The target is profilin from Clupeoidei: MDDLLWQQCVTQLMGEGLCVDCAVVKLQSGAVLAAAEEGTLQHLSRRELRRLLAADRQRMQTRGLSLGGVPLALLRDELGSGGQRSMDLRTKQRPSQGVAVCRTQAHLLLLMGRCGVGSGLLNHRAHQMAACLLNAGA

The starting binder is: RRRRRRRRRRIEFRHGGRPIELDFDGYDDPDFEEALLEVIDDYFARGVSIEEIERKLKRIVRNYFDD

Folding the sequences together gives this model.
Amino acid sequence: MDDLLWQQCVTQLMGEGLCVDCAVVKLQSGAVLAAAEEGTLQHLSRRELRRLLAADRQRMQTRGLSLGGVPLALLRDELGSGGQRSMDLRTKQRPSQGVAVCRTQAHLLLLMGRCGVGSGLLNHRAHQMAACLLNAGA
Amino acid sequence: RRRRRRRRRRIEFRHGGRPIELDFDGYDDPDFEEALLEVIDDYFARGVSIEEIERKLKRIVRNYFDD
Repeated sequence: MDDLLWQQCVTQLMGEGLCVDCAVVKLQSGAVLAAAEEGTLQHLSRRELRRLLAADRQRMQTRGLSLGGVPLALLRDELGSGGQRSMDLRTKQRPSQGVAVCRTQAHLLLLMGRCGVGSGLLNHRAHQMAACLLNAGA
Repeated sequence: RRRRRRRRRRIEFRHGGRPIELDFDGYDDPDFEEALLEVIDDYFARGVSIEEIERKLKRIVRNYFDD
């Protein structure tokens, strides 16, 4: 039942044409609950997740990070308390693509926008998806 | 065979603070440049000092072009 909910959210998002990739991940285990077909974000590793959630936020700002093996530049980090519970990143490919990470209490949402999609718009869409999941009890 | 020259971006703050100049190595990427401007606008609106904004931006650019 919960898998159908996450997959429906991913299917709706991908159908909108904003994103080229998406994954919904359970924070505690790192399990991928739903993802875009043939995407890279579904391959988020435990090591990548641990680094993303580490208390030492400065390492990512100085050394960068990867998600699903995709190297990223960190633009903003607000996953911690007092923030928007999101991160904004960009791929290092040319042309670059935005990546937005948003968390709920139990889940992590990862969205990658197609070329030309602004990081602010992608962040907003990630928050909308998070709010939708919270309304459904996720 | 065409290669754009390194672009210098000048970011100026409304209250007359010193401009921030960022060097891009390689081809122009307007999506990345727009993302940098969004970061500048956000931190400026939050009251982050110009010196700290400059430090953050230079780090972002360095990481973007590093392997």

All structures and binding effects here are computed, and none has been measured.

## Trial 1

Problem: If built, would the binder variant D42->K/I60->V/N63->H beat the starting design?

Solution: Probably not; it is predicted to fall far short, with no reliable binding pose. Lysine replaces D42's salt bridge to target R76 with a like charge, and valine shortens the side chain resting on target L75. Either could hurt, as could histidine near target K92. The starting design remains the incumbent, the best so far.

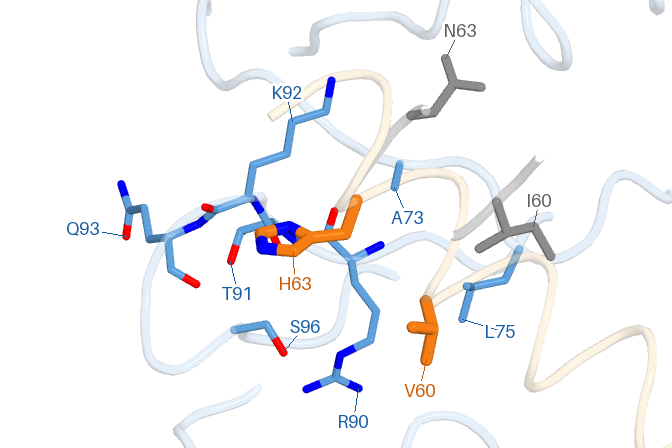
N63->H and I60->V, overlaid on the earlier pose near target A73, L75 and K92, with old side chains gray, new ones orange and target residues blue. Here and below, any dashes link polar atoms that lie close in one sampled model; the description keeps to bonds found in a majority of the models.

## Trial 2

Problem: How does D31->E/D66->S look for binding?

Solution: Promising: predicted binding improves, and this becomes the incumbent. The longer E31 keeps the hydrogen bond to target G116's backbone. S66 hydrogen-bonds to target K92, which D66 held through its backbone. Binder F32 also gains a backbone hydrogen bond to target S96, and binder N63 settles against target A73. Neither mutation can be credited alone.

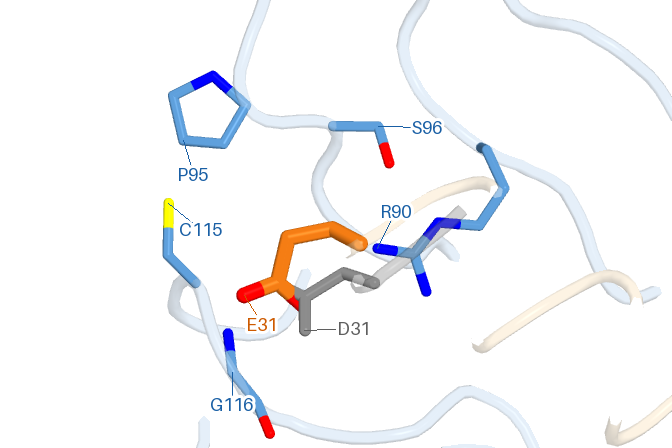
D31->E beside target P95, C115 and G116.

## Trial 3

Problem: I'm considering ordering E31->I/E38->V/D42->P. Should it bind better or worse than the incumbent?

Solution: Far worse, by prediction, and no credible complex forms. The mutations remove acids that bond to the target's backbone at G116, S119 and G120 and pair with its R76. Proline may also distort the binder's first helix.

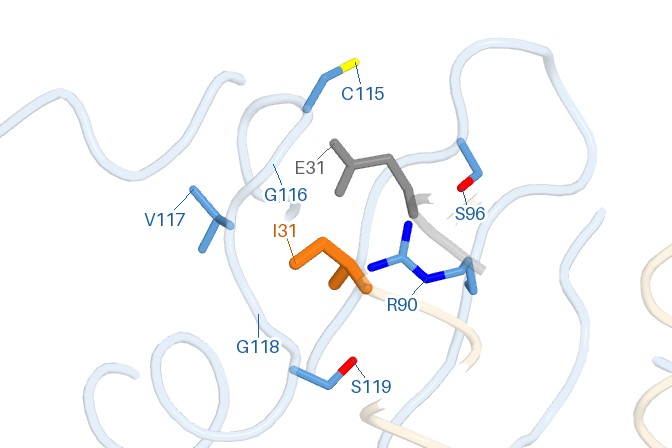
E31->I near target C115 and G116.

## Trial 4

Problem: Assume R9->V/D29->H/N63->S is introduced. Is binding predicted to drop?

Solution: No, it is predicted to rise, and all three are kept. H29 lies against target R94, which aspartate only grazed. The small S63 adds a hydrogen bond to target G64's backbone while retaining its own backbone bond to target K92. Binder position 9 makes no lasting contact either way. The gains apparently outweigh lost hydrogen bonds to target G116 and S96.

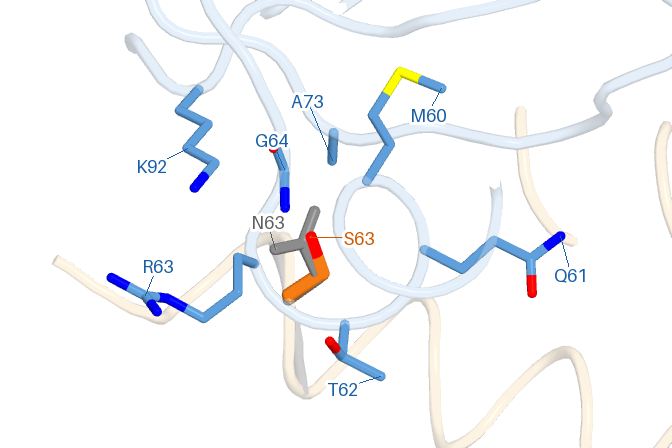
N63->S among target G64, A73 and K92.

## Trial 5

Problem: Would L36->M/E38->Q/Y64->N outdo the incumbent?

Solution: Probably not; predicted binding is far poorer, and the pose uncertain. Asparagine lacks the broad ring that Y64 lays against target A73, K92 and S96, while glutamine removes the charge facing target S119 and G120. Both seem likelier causes than replacing L36, which only brushes target L75.

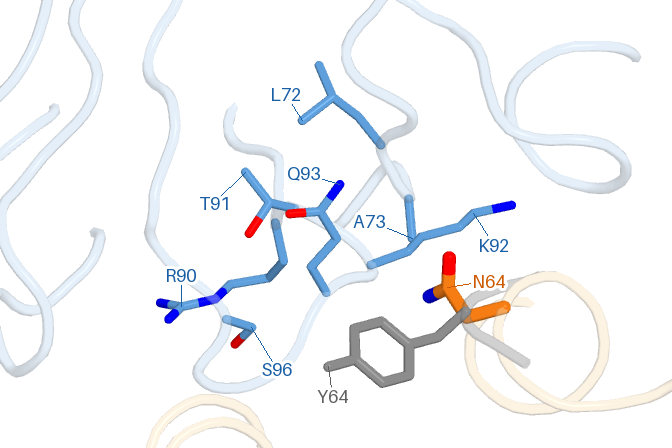
Y64->N overlaid on the earlier pose, near target A73, K92 and S96.

## Trial 6

Problem: What is the outlook for E38->K/R46->Y?

Solution: Poor; modelled binding deteriorates sharply, leaving no dependable pose. Binder E38 bonds to the backbone of target S119 and G120, where a helix begins. Such sites generally welcome negative charge, so lysine probably fits badly. Tyrosine also gives up R46's salt bridge to target E78.

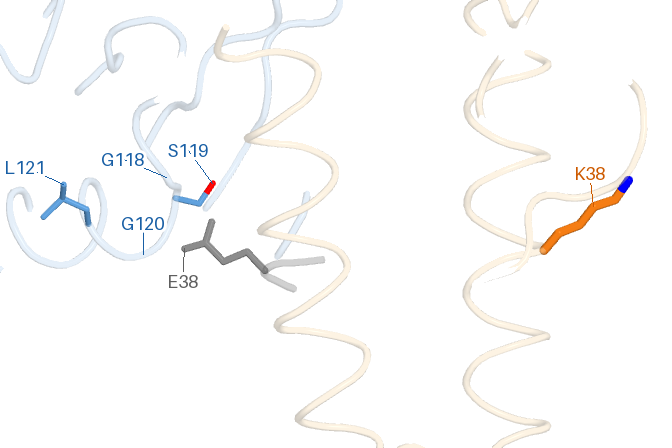
E38->K overlaid on the earlier pose, near target S119 and G120.

## Trial 7

Problem: Before I order H29->D/E38->R/S63->V, is it expected to bind better or worse?

Solution: Worse; predicted binding drops. R38 merely skims target G120, losing glutamate's hydrogen bonds. D29 trades contact with target R94 for a hydrogen bond to target S96, and V63 trades the bond to target G64 for packing against target T62 and A73. Losing E38 is a plausible cause, though it is not isolated.

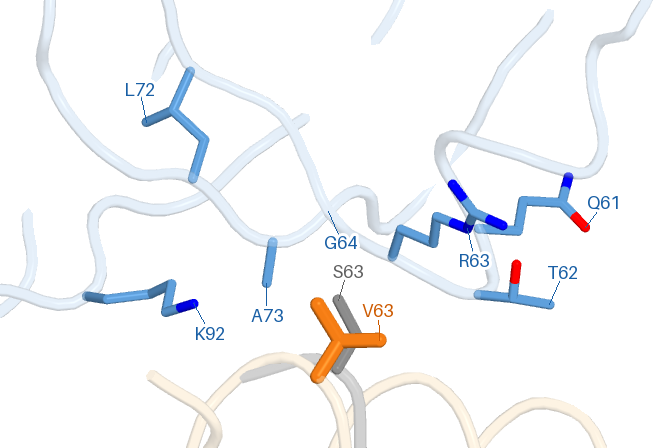
S63->V beside target T62, G64 and A73.

## Trial 8

Problem: Suppose E38->A/D42->Q is made. Is binding predicted to drop?

Solution: Yes, steeply, and the binder cannot be placed with confidence. Alanine's side chain cannot hydrogen-bond to target S119 and G120, and neutral glutamine cannot form a salt bridge with target R76. At least one of these acids appears important.

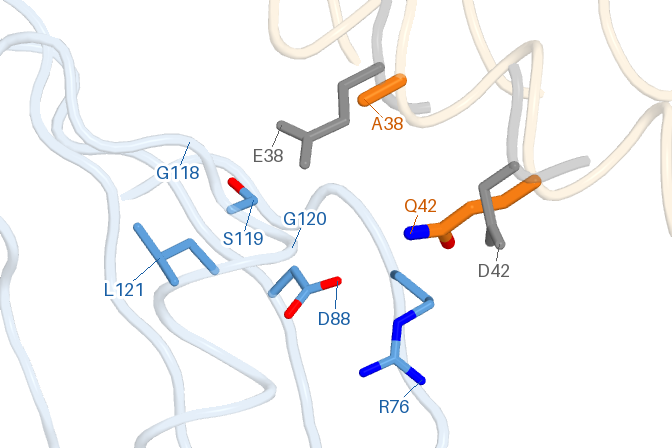
E38->A and D42->Q with target R76, S119 and G120.

## Trial 9

Problem: If built, would V39->W/I60->L/Y64->S beat the incumbent?

Solution: Probably not; it is predicted to fall far short, without a settled pose. Binder V39 and I60 both rest on target L75. Bulky tryptophan and differently branched leucine may spoil that hydrophobic fit, while serine removes the ring covering target A73 and K92.

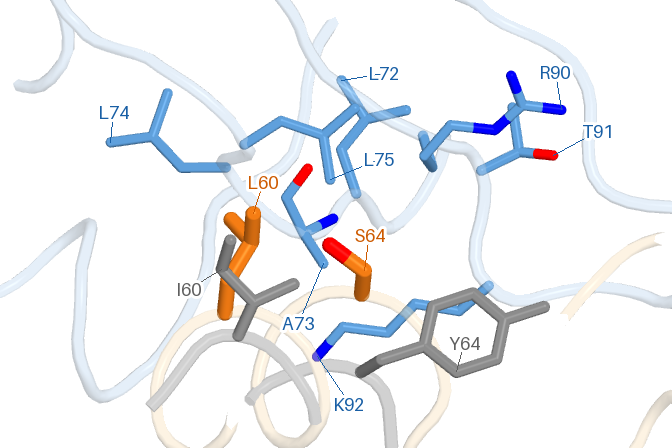
Y64->S and I60->L overlaid on the earlier pose, near target A73, L75 and K92.

## Trial 10

Problem: How does D28->Y/A35->E/R46->F look?

Solution: Poor; computed binding is much weaker, with no trustworthy pose. Glutamate may crowd the spot where small A35 meets target R90, despite the favorable charge. Phenylalanine forfeits the salt bridge to target E78, and tyrosine could disturb the loop whose backbone bonds to target R94.

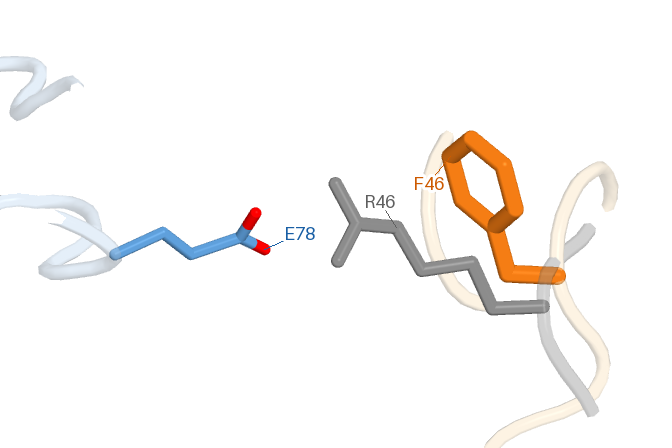
R46->F overlaid on the earlier pose, near target E78.

## Trial 11

Problem: I'm weighing an order of R46->N/R59->W/S63->T. Should it bind better or worse?

Solution: Much worse in the prediction, which finds no convincing complex. Asparagine cannot pair by charge with target E78. Rigid tryptophan may fail to follow R59 along target Q61 and T62, and threonine adds a methyl group near target G64. Their effects cannot be separated.

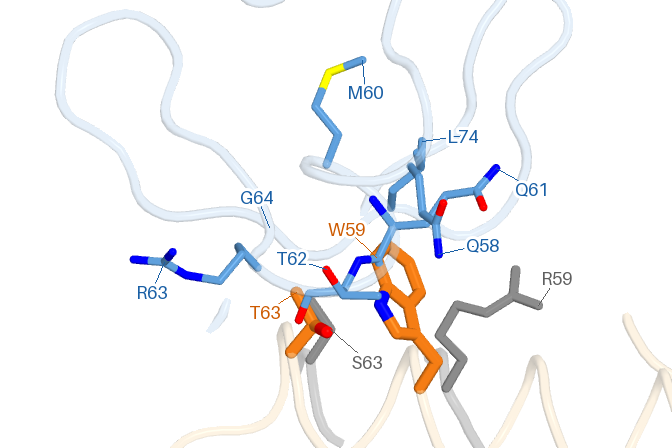
S63->T and R59->W overlaid on the earlier pose, near target Q61, T62 and G64.

## Trial 12

Problem: With L36->W/R46->M/R59->G, is binding predicted to drop?

Solution: Yes, greatly, and the pose becomes unreliable. Methionine lacks the charge that pairs with target E78. Glycine removes the side chain touching target Q61 and T62 and may loosen the binder's second helix, while tryptophan could crowd target L75.

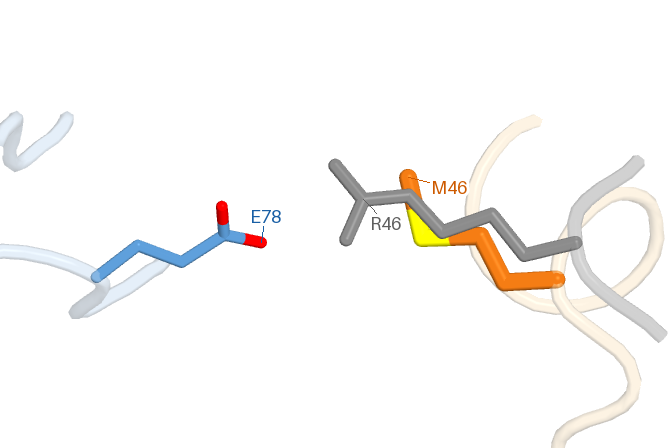
R46->M overlaid on the earlier pose, near target E78.

## Trial 13

Problem: Would H15->R/E54->R/S63->V bind better than the incumbent?

Solution: Most likely, yes; predicted binding improves, making this the incumbent. V63 gives up the hydrogen bond to target G64 but nestles against target T62 and A73, keeping its backbone bond to target K92. Binder S66 gains a backbone bond to that lysine too. Neither arginine makes steady contact, so valine's nonpolar packing is the visible explanation, though charge effects remain possible. Its partners in trial 7 probably caused that decline.

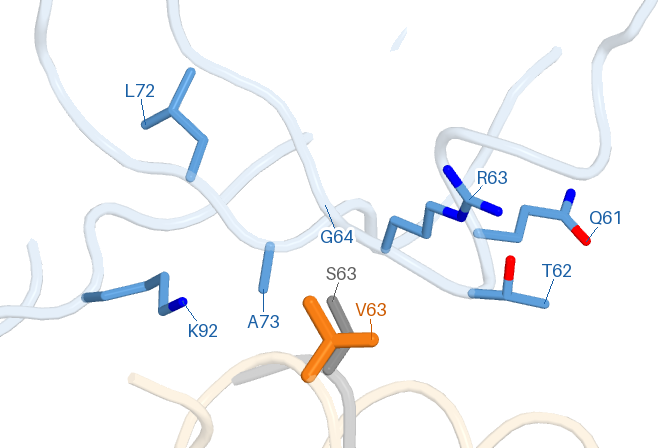
S63->V among target T62, A73 and K92.

## Trial 14

Problem: How does R2->N/R4->F/D42->F look for binding?

Solution: Poor; predicted binding falls sharply, with no clear pose. Of the replaced residues, only D42 steadily touches the target, through its salt bridge to target R76. That does not establish that its loss causes the fall.

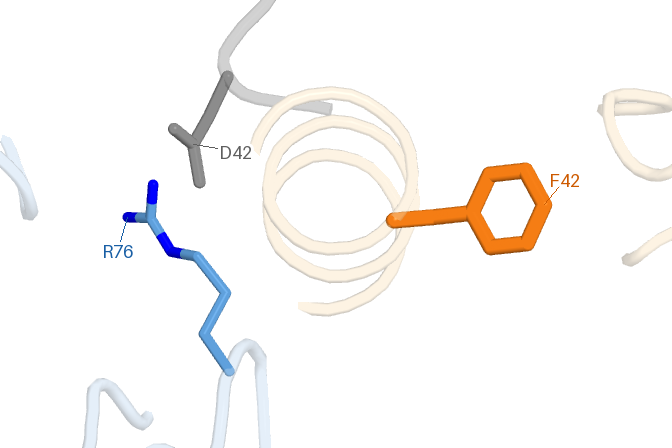
D42->F overlaid on the earlier pose, near target R76.

## Trial 15

Problem: If I order R2->N/E12->R/D42->F, should I expect better or worse binding?

Solution: Far worse, according to the prediction, again without a reliable complex. Binder R2 and E12 have no lasting target contacts. This variant shares both R2->N and D42->F with trial 14, so the lost bridge to target R76 still cannot be singled out.

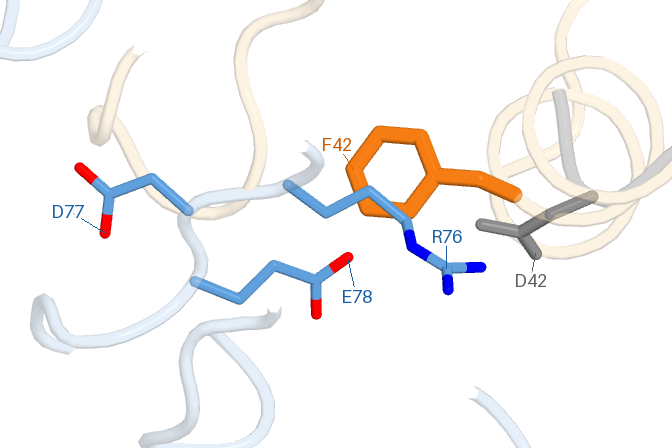
D42->F overlaid on the earlier pose, near target R76, D77 and E78.

## Trial 16

Problem: Assume R4->F/R14->E/F32->L is introduced. Is binding predicted to drop?

Solution: No, it is predicted to stay about level, and the incumbent stands. Binder positions 4 and 14 make no steady contact. F32 only grazes target L75, R90 and S96, and leucine still brushes the last, so little seems lost.

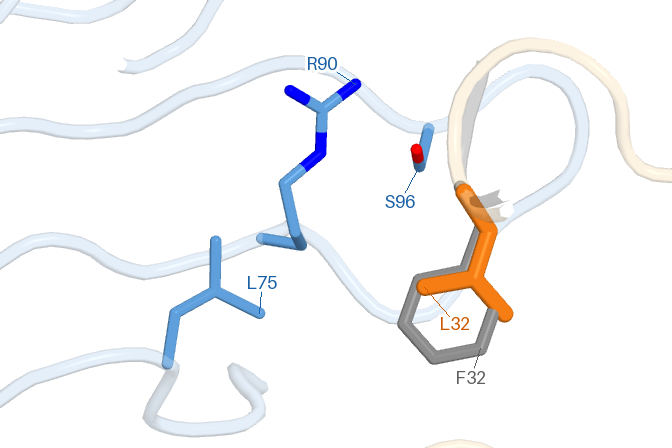
F32->L near target L75, R90 and S96.

## Trial 17

Problem: If built, would R14->E/F32->L/D42->F beat the incumbent?

Solution: Probably not; they are predicted to be about even, so the incumbent stays. F42 lies against target R76, and an aromatic ring on arginine may compensate for the lost salt bridge. D42->F is therefore tolerated here. The falls in trials 14 and 15 may involve R2->N or the combinations, but the contacts do not explain them.

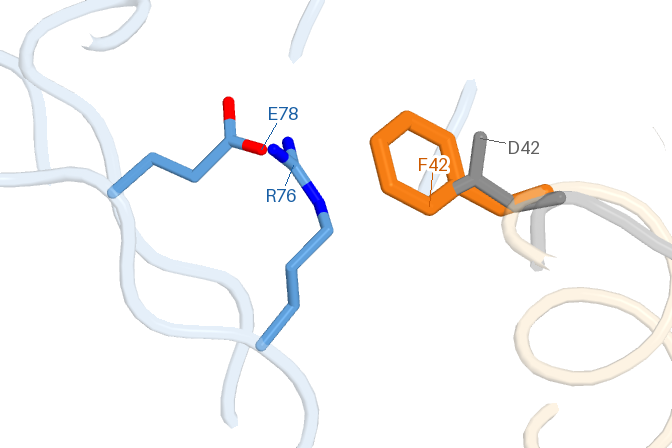
D42->F beside target R76 and E78.

## What the predictions favor

The best design comes from trial 13: RRRRRRRRVRIEFRRGGRPIELDFDGYDHPEFEEALLEVIDDYFARGVSIEEIRRKLKRIVRVYFSD

It carries R9->V/H15->R/D29->H/D31->E/E54->R/N63->V/D66->S and is predicted to bind far better than the start, with a confidently modelled interface.

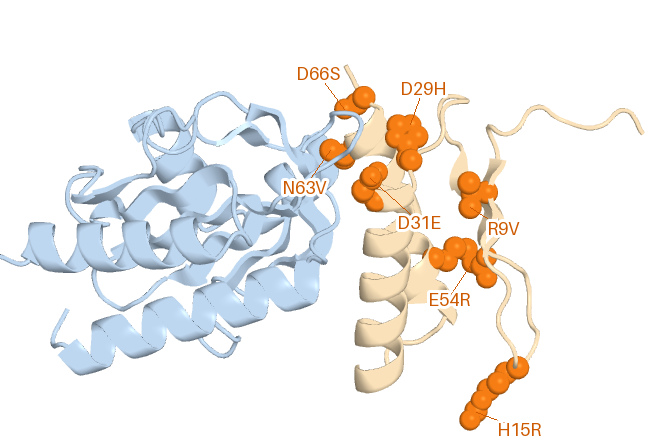
The final complex, with the target pale blue, the binder pale orange and side chains that differ from the start as orange spheres.

On the binder's first helix, the predictions favor glutamate at 38 for the backbone of target S119 and G120, and arginine at 46 for target E78. Every variant replacing either fares worse, although always alongside other mutations. Target R76 suits aspartate at binder position 42, with phenylalanine tolerated in one setting.

The modelled hydrophobic core places binder V39 and I60 on target L75, with small A35 against target R90. Around it, the favored binder residues are R59 along target Q61 and T62, compact V63 and aromatic Y64 over target A73, S66 bonding to target K92, H29 on target R94, and E31 against target P95 and C115.

The predictions argue against combinations that add bulk near target L75, shrink binder Y64, put positive charge at binder position 38 or 42, or introduce proline or glycine into the binder's helices.